# Engineering a nanobody against a DUF5082 domain-containing protein

The target, a DUF5082 domain-containing protein or one domain of it: MTEKELLLRHSALIVKDLFKSLNTVVNKYYKFSDTSYKSEVGTSQYWKSVAGMEQMQLEIEQLLEQLKAMDEITNWNSKLHQDRYKFVEKYSEILTRYEEWEQW

The starting nanobody (VHH): QVQLVESGGGLVQAGGSLRLSCAASGISVRSPEMAWYRQDPGKQRALVARIDPLGRPKYDDSVKGRFTISRDNAKNTVHLQMNSLKPEDTAVYYCNAVSIRGGTQYWGQGTQVTVSS

Folding the sequences together gives this model.
Amino acid sequence: MTEKELLLRHSALIVKDLFKSLNTVVNKYYKFSDTSYKSEVGTSQYWKSVAGMEQMQLEIEQLLEQLKAMDEITNWNSKLHQDRYKFVEKYSEILTRYEEWEQW
Amino acid sequence: QVQLVESGGGLVQAGGSLRLSCAASGISVRSPEMAWYRQDPGKQRALVARIDPLGRPKYDDSVKGRFTISRDNAKNTVHLQMNSLKPEDTAVYYCNAVSIRGGTQYWGQGTQVTVSS
């Protein structure tokens, strides 16, 4: 197995793990969202949950930047772009900078 | 720069209806929690209705079944449909947004609602 073939194999595993991480962070976002909805506005619990939602959005952005970097390094795959389009469309209501993630 | 501009207030007879609108600029109405508050003279603003980023509404008990909060993403506006209005609904109504980024609150200038008997 060449060094290039090993790199491509490892990059595919990294991309798979990045999407797994994206889904985990989205689930945490929705948990914070449920807490903010159930909380009385202005309480400590409300503001903590809003802060948690912000943190999860920032983590989603960081993971999407890593996916973009993997695409630029490997130039390898229609599956990455299919998975990216599905993710971005499904979770558009929680994404900032939606157009950036749709078209890289 | 975020700006919220309310409209649709006015004078209406008891039993009537009004539709308040909140036009947002510098912020999408999809992202924050959006709300309507009312203020009576000498009192703090009180929550009337709120709608979270997932579109789930919550209402003060005094307006349930009469008022409906809604979001129009295409026009970047939030509405409060006020039906079966009573004189006690008379107040200044404010649009509010709570941005998830930084937890920053934004307020409109308010719109007067007056319900005559």
């Amino acid at each position: 197995m060449t060094e290039k073939e090993l790199l491509l194999r490892h990059s595919a595993l990294i991309v798979k793990d990045l999407f797994k991480s994206l889904n985990t962070v989205v689930n945490k976002y929705y948990k914070f969202s449920d807490t903010s909805y159930k909380s009385e506005v202005g309480t400590s619990q409300y503001w903590k949950s809003v802060a948690g939602m912000e943190q999860m959005q920032l983590e989603i952005e960081q993971l999407l930047e890593q996916l973009k970097a993997m695409d630029e390094i490997t130039n390898w795959n229609s599956k990455l772009h299919q998975d990216r389009y599905k993710f971005v469309e499904k979770y558009s209501e929680i994404l900032t900078r939606y157009e950036e993630w749709e078209q890289w | 720069q975020v700006q919220l501009v309310e409209s649709g207030g006015g004078l209406v007879q008891a039993g009537g209806s009004l539709r308040l609108s909140c036009a947002a600029s510098g912020i999408s109405v999809r992202s924050p929690e959006m709300a309507w508050y009312r203020q009576d003279p000498g009192k703090q603003r009180a929550l009337v209705a709120r709608i979270d980023p997932l579109g789930r509404p919550k209402y003060d008990d005094s307006v349930k079944g009469r008022f409906t909060i809604s979001r129009d993403n295409a026009k970047n506006t939030v509405h409060l449909q006020m039906n079966s209005l009573k004189p006690e609904d008379t107040a200044v109504y404010y649009c509010n947004a709570v941005s998830i980024r930084g937890g920053t609150q934004y307020w409109g200038q308010g719109t007067q609602v007056t319900v005559s008997s």

The site is mostly helical. It includes a target stretch from Y29 to K38, loop residues S39 and V41, and a helical surface bearing Y46, W47, V50, M53 and E54. The binder's CDR2 lies against the first stretch and the loop, while CDR1 and CDR3 meet the second surface.

All structures and binding changes here come from computation, not measurement. Numbering runs sequentially along each chain rather than by an antibody scheme. Every substitution is made in the parent sequence, meaning the best binder so far.

## 1. L54F

If we introduce L54F, the prediction is looser binding. The CDR2 leucine rests against target Y30, and phenylalanine keeps that contact while reaching target Y29, E93 and I94. The added contacts do not explain the loss, though the ring may be too bulky to sit comfortably. Leucine stays.

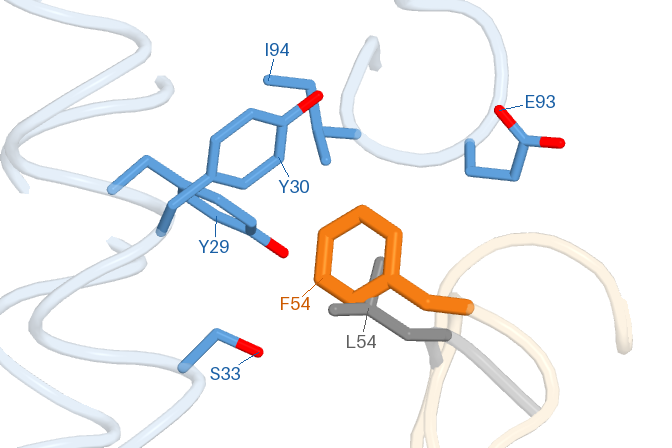
L54F, with the old side chain in gray, the new one in orange and target residues Y29, Y30, S33, E93 and I94 in blue. These views use one predicted model apiece and draw its polar contacts as dashes; the discussion ignores those that don't recur across predictions.

## 2. R50W

The binder is altered by R50W, and its predicted grip loosens. This CDR2 arginine hydrogen-bonds to the backbone of target S36, Y37 and S39 and lies against target V41. The variant cannot be placed reliably, but a rigid indole probably cannot reproduce arginine's spread of hydrogen bonds where the helix ends. Arginine is kept.

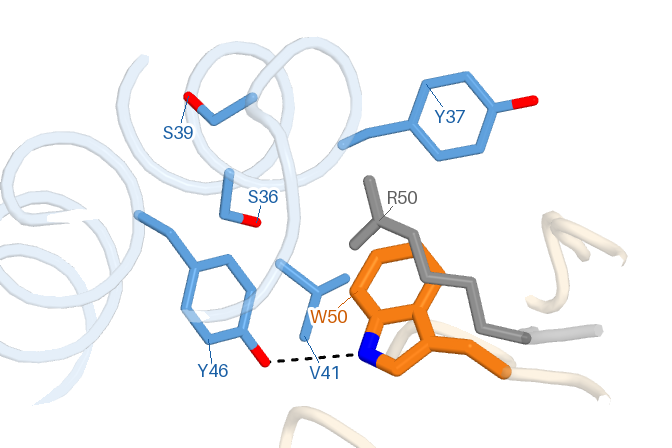
R50W beside target S36, Y37, S39, V41 and Y46.

## 3. K58H

After K58H, the binder is predicted to hold the target far more loosely than the parent sequence does. In CDR2, lysine donates a hydrogen bond to the backbone of target Y37. Histidine's position is uncertain, and it may simply be too short to reach. The substitution is dropped.

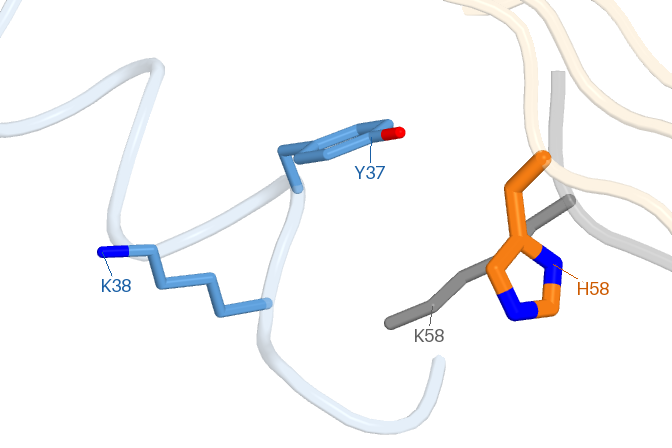
K58H beside target Y37 and K38.

## 4. P53F

If P53F is applied to the binder, binding is expected to go up. The CDR2 proline only grazes target Y29 and M53, whereas phenylalanine settles against target Y29, Y30 and I94. The ring plausibly covers nonpolar surface that proline leaves unused. This design becomes the parent sequence.

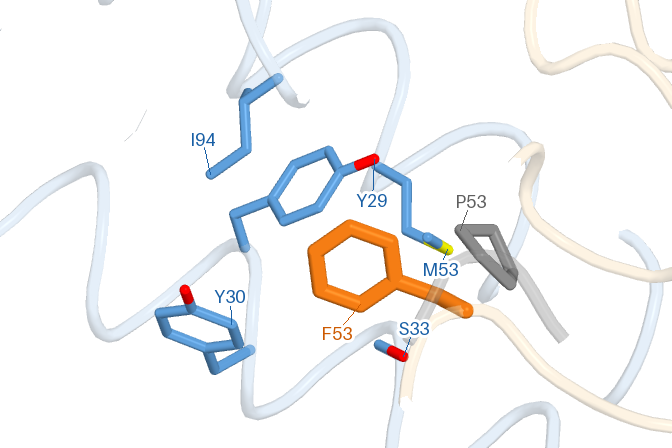
P53F among target Y29, Y30, S33, M53 and I94.

## 5. G102D

The outcome of G102D is a large predicted loss of binding. The backbone of this CDR3 glycine hydrogen-bonds to target E54. No dependable structure emerges for the variant, but aspartate would bring a negative charge near that glutamate and could also strain the loop. Glycine remains.

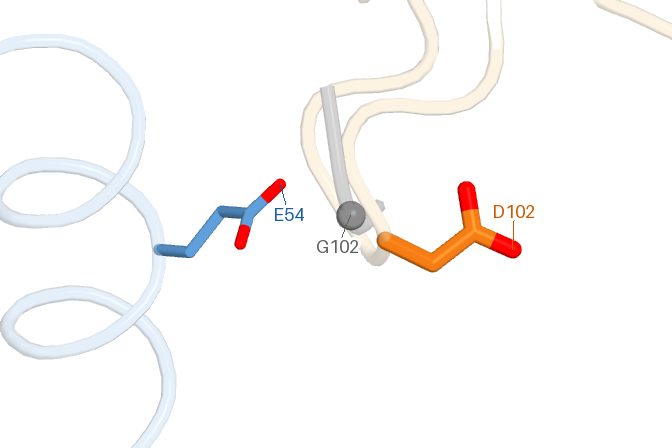
G102D beside target E54.

## 6. L54V

If we introduce L54V, we see tighter modelled binding. With binder F53 present, leucine only brushes target Y30, while valine sits snugly against it. Nearby, binder F53 trades target Y29 and Y30 for V50, binder R56 gains a hydrogen bond to the backbone of target S33, and binder P32 loses contact with target M53.

Taken with L54F, this suggests that a compact side chain helps CDR2 settle. L54V joins P53F in the parent sequence.

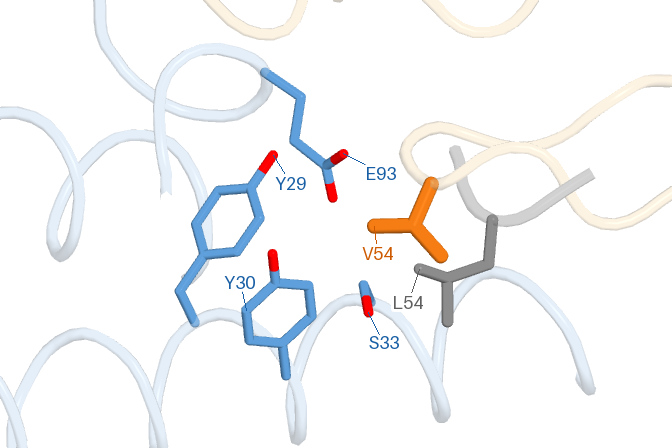
L54V among target Y29, Y30, S33 and E93.

## 7. D52G

The binder is altered by D52G, and its computed grip is greatly loosened. The CDR2 aspartate lies against target Y37, and the variant's arrangement is unresolved. Glycine removes the contacting side chain and may make the loop too flexible. Aspartate is retained.

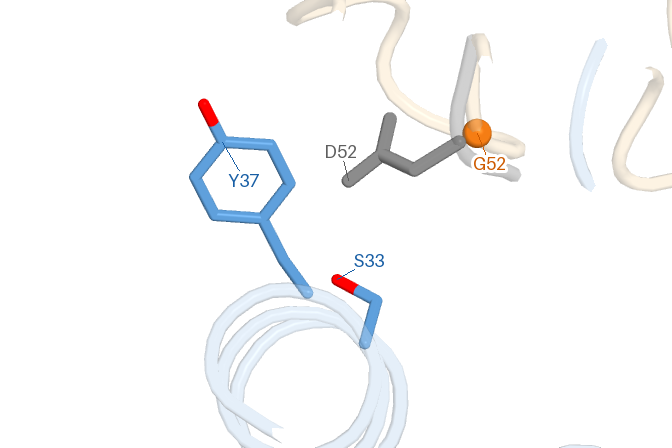
D52G laid onto the parent's pose, beside target S33 and Y37.

## 8. S28K + V98I + T104K + Q105E

After S28K + V98I + T104K + Q105E, the binder is predicted to hold on more tightly than the parent sequence does. In CDR3, V98 contacts target W47, and the larger isoleucine spans both Y46 and W47. Binder Q105 also rests on W47, but glutamate there has no lasting contact.

In CDR1, position 28 goes from no stable contact to a faint touch on target E99, while binder position 104 stays unengaged. Better coverage of the aromatic pair is a reasonable explanation, but no substitution can be credited alone. All four are carried forward.

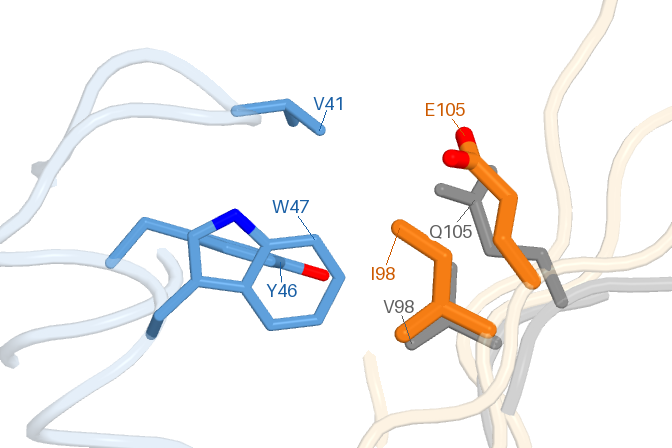
V98I + Q105E near target V41, Y46 and W47.

## 9. D52N

If D52N is applied, predicted binding goes down. Asparagine preserves the contact with target Y37 and adds a hydrogen bond to target S33, but binder R56 loses its bond to the S33 backbone. Since the side chains are similar in size, aspartate's charge may help position that arginine. The parent sequence stands.

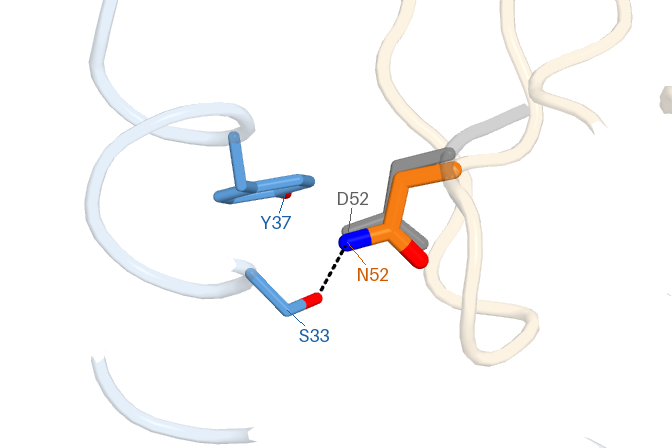
D52N beside target S33 and Y37.

## 10. D52E + F53Y + R56Y + I98V

The outcome of D52E + F53Y + R56Y + I98V is a large computed loss of binding. In the parent sequence, D52 meets target Y37, F53 meets target V50 and M53, and I98 meets target Y46 and W47. Binder R56 engages target S33 and Y37 and forms a salt bridge with D34.

The variant has no trustworthy placement. Tyrosine cannot supply that salt bridge, though any of the substitutions could contribute. None is kept.

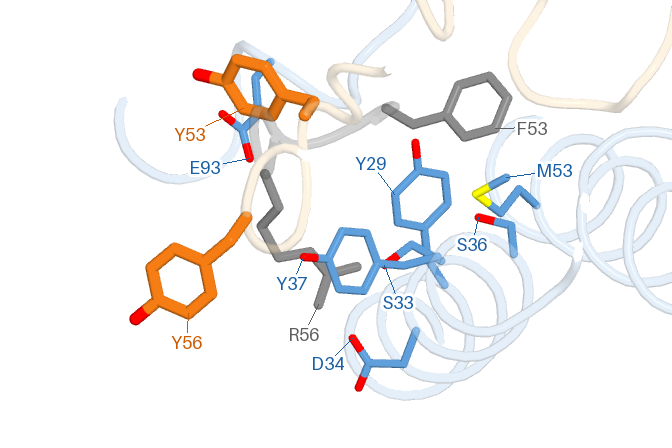
F53Y + R56Y laid onto the parent's pose, near target residues including Y29, S33, D34, Y37 and M53.

## 11. G103D

If we introduce G103D, the prediction is much looser binding. This CDR3 glycine lies just within reach of target W47 and V50. The new contacts are uncertain, but a carboxylate would probably be crowded and poorly hydrated beside these nonpolar groups. Glycine stays.

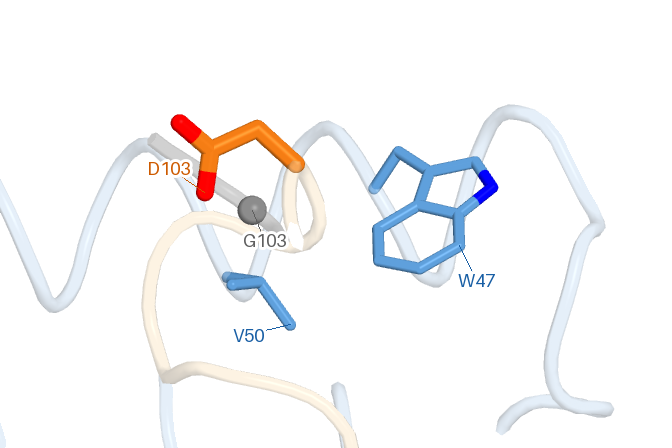
G103D beside target W47 and V50.

## 12. E33N

The binder is altered by E33N, and its modelled grip weakens sharply. The CDR1 glutamate lies against target Y46 and hydrogen-bonds to it, whereas the shorter asparagine scarcely reaches it. Binder R50 also loses its bond to the target S36 backbone and its contact with V41.

Binder K28 gains a salt bridge to target E99, and binder F53 meets target Y46, but these apparently cannot compensate. Glutamate is retained.

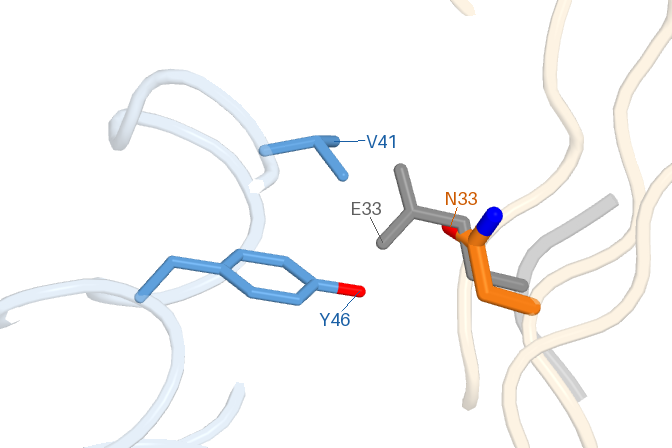
E33N beside target V41 and Y46.

## 13. R50I + D52L + R56F + I100N

After R50I + D52L + R56F + I100N, the binder is expected to hold on far more loosely than the parent sequence does. The three charged CDR2 residues, which engage the target from S33 to V41, become hydrophobic. Conversely, CDR3's I100, nestled among target Y29, M53, E54 and Q57, becomes polar.

No clear binding arrangement results. Both regions probably receive mismatched chemistry, although their effects cannot be separated. The design is set aside.

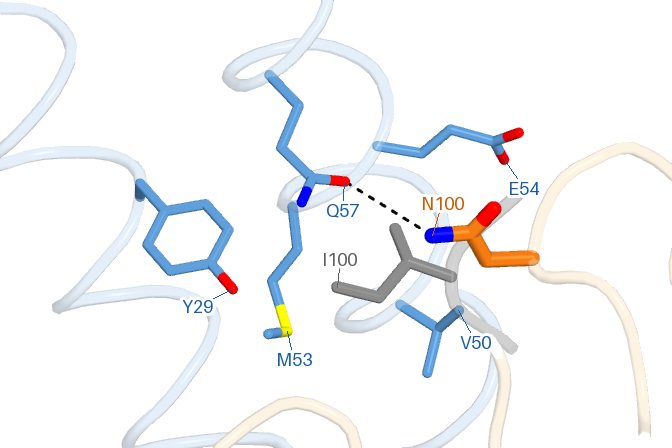
I100N among target Y29, V50, M53, E54 and Q57.

## 14. R56T

If R56T is applied, predicted binding falls steeply. Arginine pairs with target D34, hydrogen-bonds to the S33 backbone and lies along Y37. Threonine cannot be located with confidence, but it seems unlikely that a short, neutral side chain could fill these roles. Arginine remains.

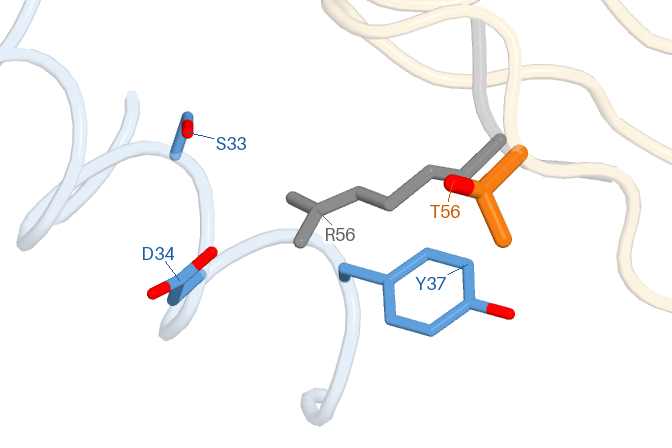
R56T laid onto the parent's pose, beside target S33, D34 and Y37.

## 15. I98G

The outcome of I98G is a large loss of modelled binding. Isoleucine covers target Y46 and W47, and the variant's geometry is left in doubt. Glycine presumably leaves a gap against the rings and may loosen the base of CDR3. Isoleucine is kept.

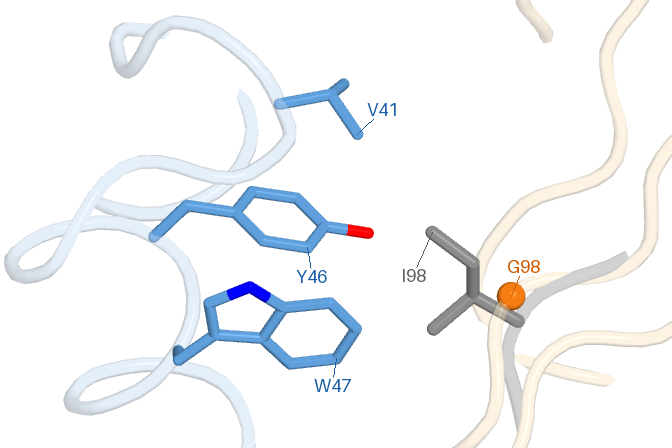
I98G laid onto the parent's pose, near target V41, Y46 and W47.

## 16. R50M + V54Y + I100V + G103F

If we introduce R50M + V54Y + I100V + G103F, we see far looser computed binding. Methionine cannot make arginine's hydrogen bonds to the target backbone, and valine shortens the side chain facing target M53 and Q57. Large rings replace the valine on target Y30 and the glycine near target W47 and V50.

With no reliable structure, lost bonds and crowding are only possible causes. The parent sequence is unchanged.

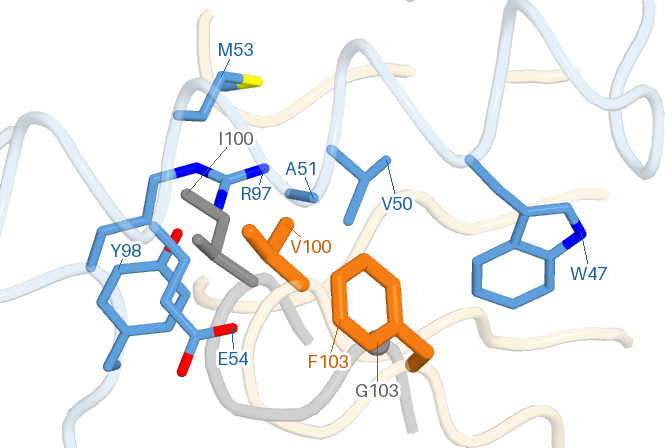
I100V + G103F near target residues including W47, V50, M53 and E54.

## What the target asks of a binder

The best overall is design 8, carrying S28K + P53F + L54V + V98I + T104K + Q105E. It is predicted to bind far better than the starting nanobody, with moderate confidence in the modelled interface.

Its sequence: QVQLVESGGGLVQAGGSLRLSCAASGIKVRSPEMAWYRQDPGKQRALVARIDFVGRPKYDDSVKGRFTISRDNAKNTVHLQMNSLKPEDTAVYYCNAISIRGGKEYWGQGTQVTVSS

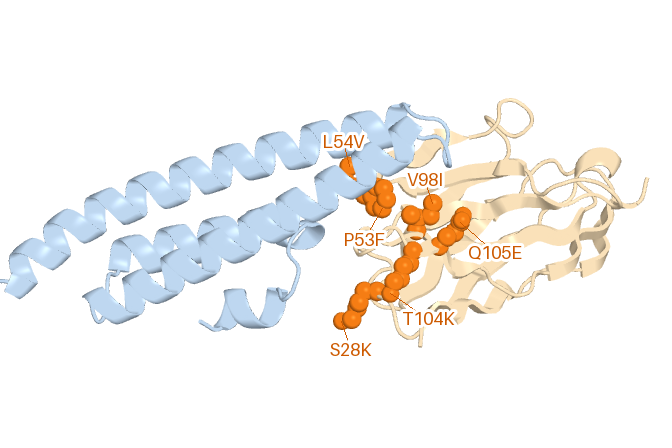
The final complex, with the target in pale blue, the binder in pale orange and side chains that differ from the start as orange spheres.

The predictions favor a charged, hydrogen-bonding CDR2 around target Y37: R50 and K58 to reach the target backbone, R56 to pair with target D34, and aspartate at 52. In CDR1, they favor a glutamate at 33 that reaches target Y46.

Beside these polar anchors, they favor hydrophobic side chains of suitable size. The best binder has a ring at 53 against target V50 and M53, a compact valine at 54 against target Y30, and isoleucines at 98 and 100 along the target surface from Y46 to Q57.

They argue against shortening or neutralizing the polar anchors, placing a large ring at binder position 54, stripping the side chain from 98, or replacing the glycines at 102 and 103 with aspartate.